# Designing a nanobody against an Actinoplanes PCC domain-containing protein

Target sequence, possibly one domain of the protein: MDIESDGSRIFVRVDRGEDVVATVRLAVERLDLSAAVVTSGVGMVQAAELGSAAGGGKRSFPGLLDLSSLSGSVLRRHGTQVARLQAVLNDARNRTVGGRLIAARCHGVVGVLLAAVDLSMDVSEPPR

Starting nanobody: EVQLVESGGGLVQAGGSLRLSCAASGFAFDDLYFTWYRQAPGKEREWVAAINSDGNTFYADSVKGRFTISRDNSKNTVYLQMNSLKPEDTAVYYCNVYENLRSGETASYWGQGTQVTVSS

Predicted structure:
């Protein structure tokens, strides 16, 4: 991966073969951010895995998909990094799938834009 | 308390092999996504390989064909078999795990790392 940052605006370039979610999380760790918001993600991915918003299942998409939107948060709660990212992806026939992005392998390059967030918010309550 | 323990690092000659292990304990869910990273001296930490809960594997181009990631779900342990080692593989190797939470969030945990040194 490559990272360009001016302190609050962060561009992450995900390289071929890297996992998109893992790379975003590593970028946040490397910059020692307590909180970041993912505002966009664009590029070609393969082997995408999406979680269901309505249940605990996941769906796997082994082929190439065009990632057109990526949004969500990466936060630190009690020393633990937690993330929730939502994606919109399109296939070669412009059929759209969306959901919680669990994993996606970068096919060529994926660009991800993040904003650092000031931790004046109370994040003391862990999710259940 | 969650814990990741890496082992299997050491000194090896170029062309040799090592097997790294990462044992995970204290996790509430079995849906774990394991990832190996490495950090060479003076370099950024880089992604190496990953294995999801279904056993699907992913590799960085620099290690594809030489490294194999695998998992033993009965032991909550992931392995990195490193063959045809090169001096460029010299790094501290870190295990990372994602735990899928009931909320739909994922939590990330890191091991302390294990040193791999490949001499020419």

The site spans a target helix carrying A22, R25, L26 and R30, strands carrying E49, K58, R77, T80 to R84 and R100 to A103, and loops carrying G17 to D19, A47 and R105. The nanobody meets it with its framework and CDR loops. Numbering is sequential along each chain, not by an antibody scheme.

All structures and effects on binding here are computed, not measured. Each round changes the nanobody and compares it with the current lead, the best design so far.

## Round 1

Problem: Y33 in CDR1 rests against target A103. What follows from Y to N at position 33?

Solution: The variant is predicted to bind more tightly and becomes the current lead. N33 hydrogen-bonds to target E49. A small amide probably suits this charged neighborhood better than a bulky ring.

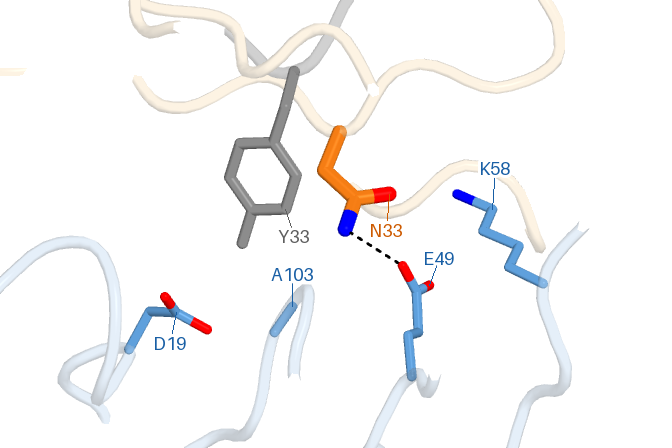
Y to N at position 33 near target E49, K58 and A103, with the old side chain gray, the new one orange and target residues blue. Here and below, any dashes link polar atoms that lie close in one sampled model; only those that persist from model to model count as bonds in the text.

## Round 2

Problem: F58 in CDR2 lies against target A47 and R105. How does F to L at position 58 fare?

Solution: Predicted binding is much weaker, so the change is dropped. L58 touches R105 but not A47, and contacts shift elsewhere, including loss of the bond from N33 to target E49. A flat ring may fit here better than a branched chain.

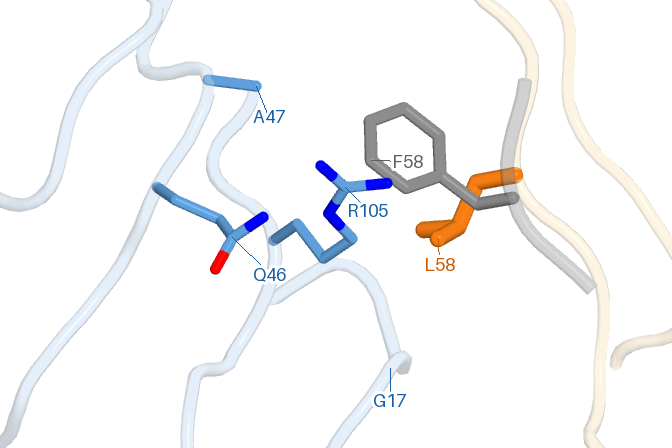
F to L at position 58, with target A47 and R105.

## Round 3

Problem: In CDR3, the G104 backbone hydrogen-bonds to target R84 and R100, while T106 bonds to target R25 and A83. What do G to W at position 104 and T to Q at position 106 do together?

Solution: The pair is predicted to bind far more weakly and is discarded. W104 leans on R84 without glycine's bonds. Q106 keeps its backbone bonds and touches target I102, but loses the side-chain bond to R25. Either change could be responsible.

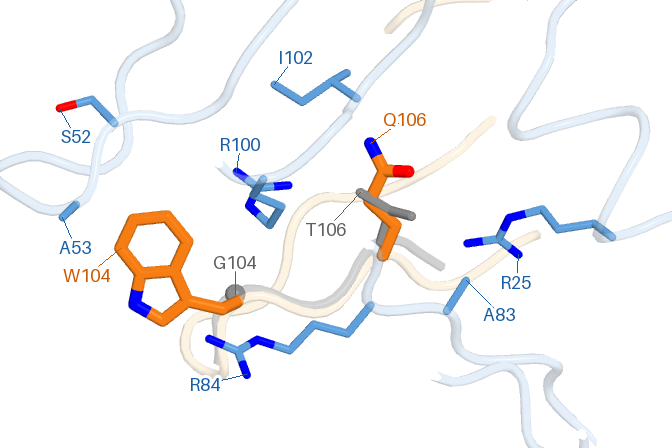
G to W at position 104 and T to Q at position 106, with target R25, A83, R84 and R100.

## Round 4

Problem: The nanobody's N100, in CDR3, hydrogen-bonds to target R100. What happens with N to P at position 100?

Solution: Predicted binding is about the same, and the current lead stays. P100 makes no lasting contact with the target, suggesting that the asparagine's bond contributes little.

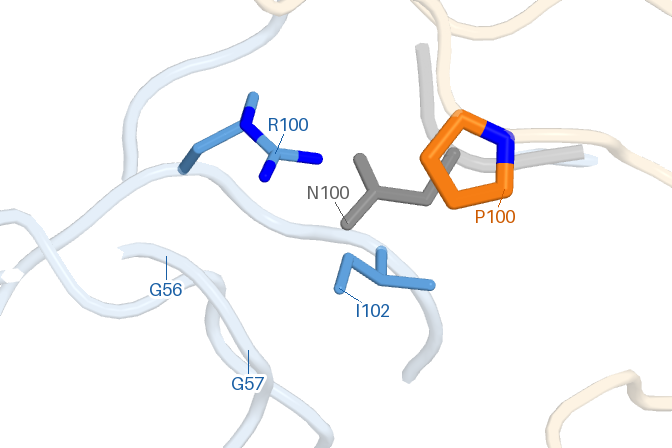
N to P at position 100, with target R100 and I102.

## Round 5

Problem: Y98 in CDR3 lies against target A22 and R25 and hydrogen-bonds to the A22 backbone. What about Y to K at position 98?

Solution: This design is predicted to bind much more weakly and is set aside. K98 only packs against A22, and nanobody T106 and S108 lose contacts with R25. Lysine probably suffers both from lacking the ring and from bringing positive charge near an arginine.

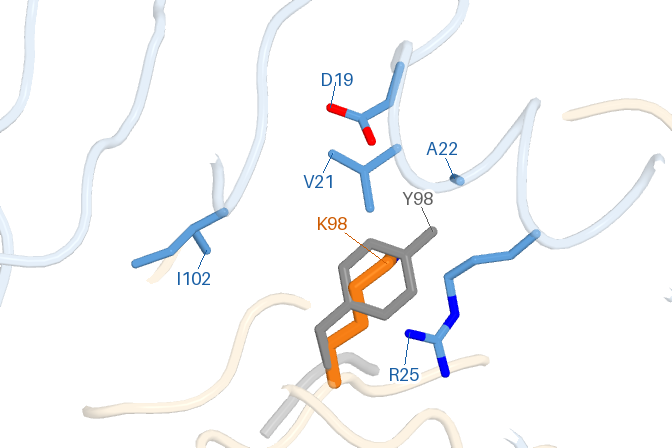
Y to K at position 98, with target A22 and R25.

## Round 6

Problem: In CDR2, A50 grazes target R105, and D54 sits near the like charge of target E49. What comes of A to D at position 50 with D to N at position 54?

Solution: Together they are predicted to bind more tightly, and both enter the current lead. D50 packs against R105 and forms a salt bridge with it, while neutral N54 just brushes target E49 and S60. The new charge pair, relief of repulsion, or both could explain the gain.

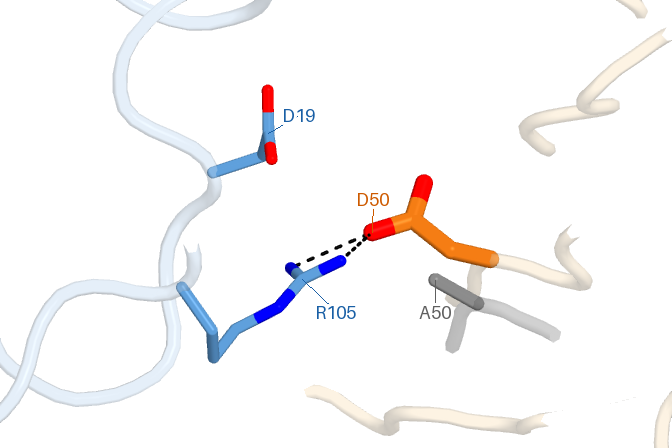
A to D at position 50, with target D19 and R105.

## Round 7

Problem: The T106 backbone bonds to target R25 and A83, and its CDR3 neighbor A107 lightly touches target R25 and T80 to V82. How do T to I at position 106 and A to E at position 107 fare?

Solution: Far weaker binding is predicted, and neither is kept. The model finds no reliable placement for the nanobody. Larger side chains may disturb the pairing of backbones here, but the changes cannot be judged separately.

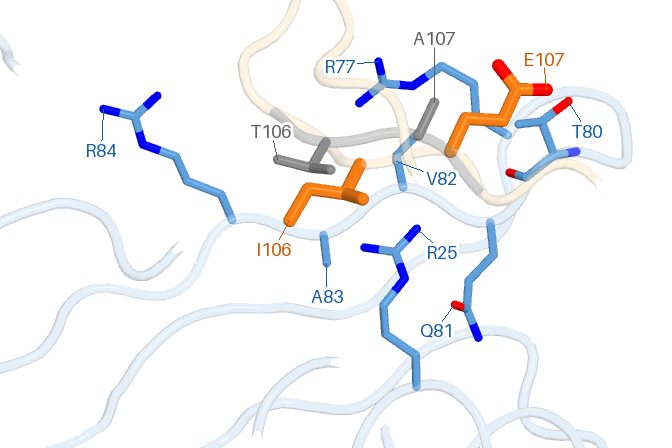
T to I at position 106 and A to E at position 107, laid onto the earlier pose near target R25 and T80 to R84.

## Round 8

Problem: Nanobody N100 now only skims target R100 and I102, while T106 bonds to target R25 and A83. What follows from N to I at position 100 with T to Q at position 106?

Solution: The variant is predicted to bind much more weakly, leaving the current lead in place. The nanobody shifts: I100 meets target L65, D91, R95 and V97, and Q106 bonds to the target's G63 backbone. These contacts apparently cannot replace the original ones, though which change drives the move is unclear.

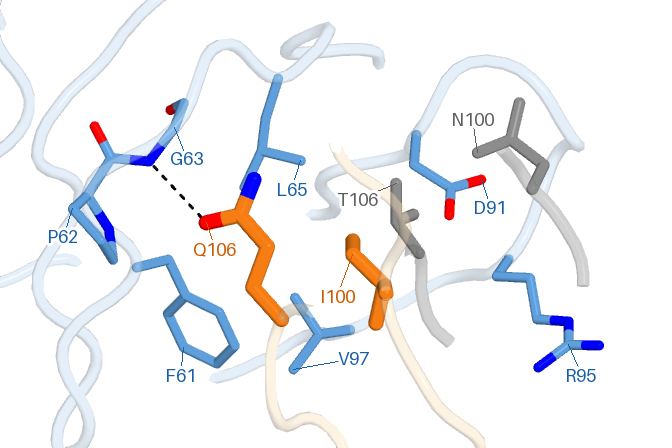
N to I at position 100 and T to Q at position 106, with the old binder laid onto the new pose near target G63, L65, D91, R95 and V97.

## Round 9

Problem: G104 bonds through its backbone to target R84 and R100. What does G to S at position 104 do?

Solution: Predicted binding weakens sharply, and glycine stays. The pose moves, and S104 keeps the bond to R100 but not to R84. The loop may need glycine's small size or its unusual backbone freedom.

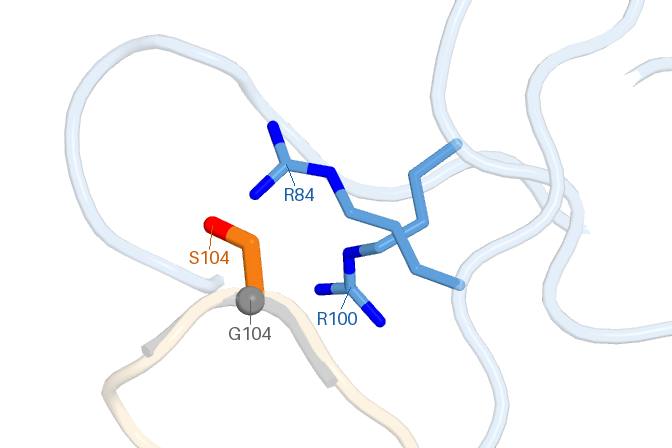
G to S at position 104, with target R84 and R100.

## Round 10

Problem: N52 in CDR2 hydrogen-bonds to target E49. How does N to L at position 52 fare?

Solution: Tighter binding is predicted, making this the current lead. L52 gives up the bond and only grazes target E49 and R105. The contacts do not explain the gain.

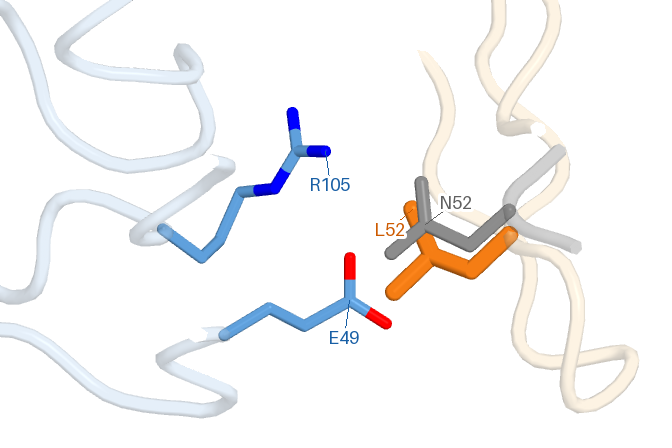
N to L at position 52, with target E49 and R105.

## Round 11

Problem: Nanobody F58 rests on target R105. What about F to Y at position 58?

Solution: The design is predicted to bind more weakly and is not kept. Y58 still rests on R105, so the contacts give no clear reason. The added hydroxyl may be awkward to accommodate.

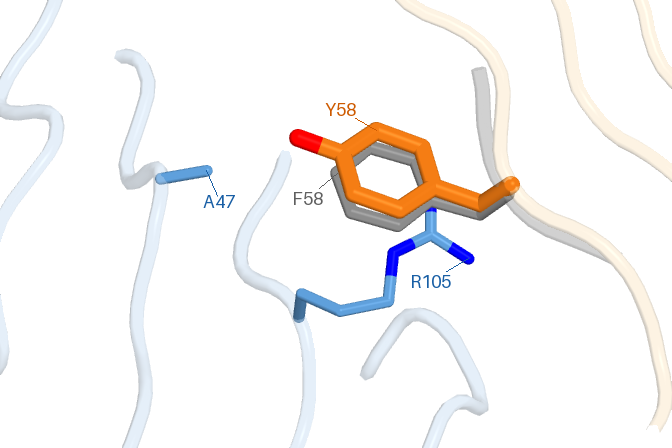
F to Y at position 58, with target A47 and R105.

## Round 12

Problem: The G104 backbone still bonds to target R84 and R100. What happens with G to W at position 104 alone?

Solution: It is predicted to bind far more weakly and is dropped. No dependable pose emerges. This change could therefore account for round 3 by itself and, like serine, suggests little tolerance for a side chain here.

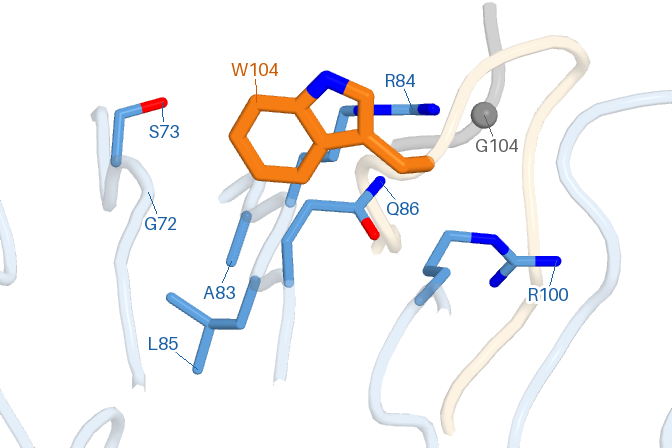
G to W at position 104, laid onto the earlier pose near target R84, Q86 and R100.

## Round 13

Problem: S108 in CDR3 pairs backbone to backbone with target Q81. What comes of S to D at position 108?

Solution: Much weaker binding is predicted, so serine remains. The model cannot place the nanobody with confidence. Aspartate's size or charge may upset the pairing, a reminder that side chains can matter even where the backbone makes the bond.

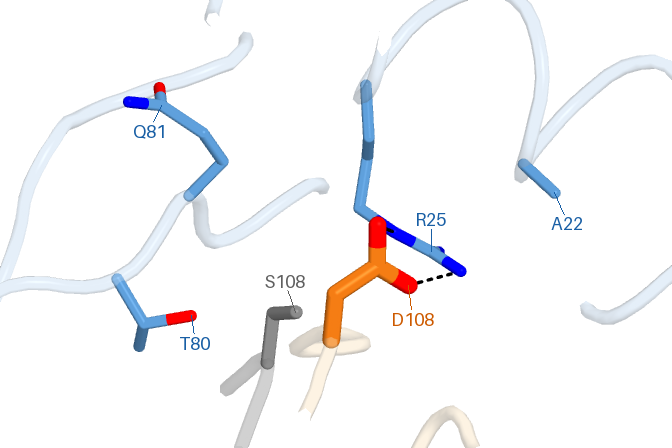
S to D at position 108, with target R25, T80 and Q81.

## Round 14

Problem: F58 lies against target R105, which now also pairs with nanobody D50. How does F to L at position 58 fare in this setting?

Solution: The variant is predicted to bind much more weakly and is discarded. This time the pose itself is uncertain. With rounds 2 and 11, this suggests a specific fit for the plain phenyl ring.

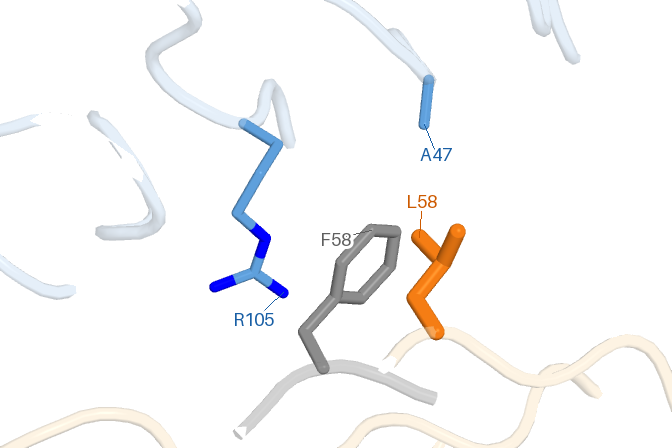
F to L at position 58, with target A47 and R105.

## Round 15

Problem: Nanobody D50 packs against target R105 and forms a salt bridge with it. What follows from D to E at position 50?

Solution: Predicted binding is far weaker, and aspartate stays. E50 keeps the salt bridge but loses the packing and approaches target D19. The longer side chain probably carries its charge too close to another acid.

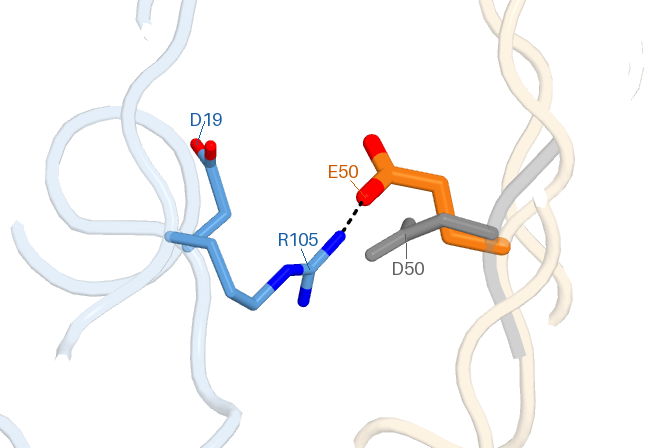
D to E at position 50, with target D19 and R105.

## The resulting design

The best design comes from round 10. It carries Y to N at position 33, A to D at position 50, N to L at position 52 and D to N at position 54. It is predicted to bind far more tightly than the starting nanobody, with a confidently modelled interface.

Final sequence: EVQLVESGGGLVQAGGSLRLSCAASGFAFDDLNFTWYRQAPGKEREWVADILSNGNTFYADSVKGRFTISRDNSKNTVYLQMNSLKPEDTAVYYCNVYENLRSGETASYWGQGTQVTVSS

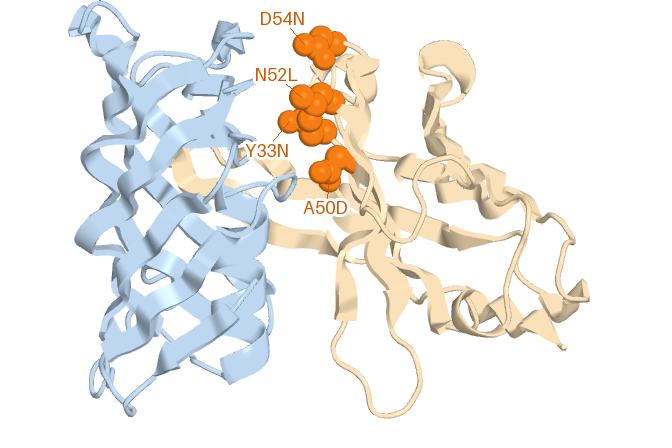
The final complex, with the target pale blue, the nanobody pale orange and changed side chains as orange spheres.

## What this target wants

In CDR1 and CDR2, the predictions favor a small amide at position 33, bonding to target E49 and K58, and a short acid at 50 with phenylalanine at 58, both against target R105. They prefer leucine to asparagine at 52. Neutral asparagine at 54 is supported only alongside D50.

In CDR3, they favor tyrosine at 98 against target A22 and R25, glycine at 104 for backbone bonds to target R84 and R100, and serine at 108 beside target Q81. T106 bonds to target R25 and A83 and seems worth keeping, though it is never changed alone. Position 100 tolerates proline. Nanobody E44, W47 and E105 meet target R30, E18 and R77 respectively, but remain untested.

The predictions argue against lysine at 98, serine or tryptophan at 104, aspartate at 108, leucine or tyrosine at 58, and a longer acid at 50 that reaches toward target D19.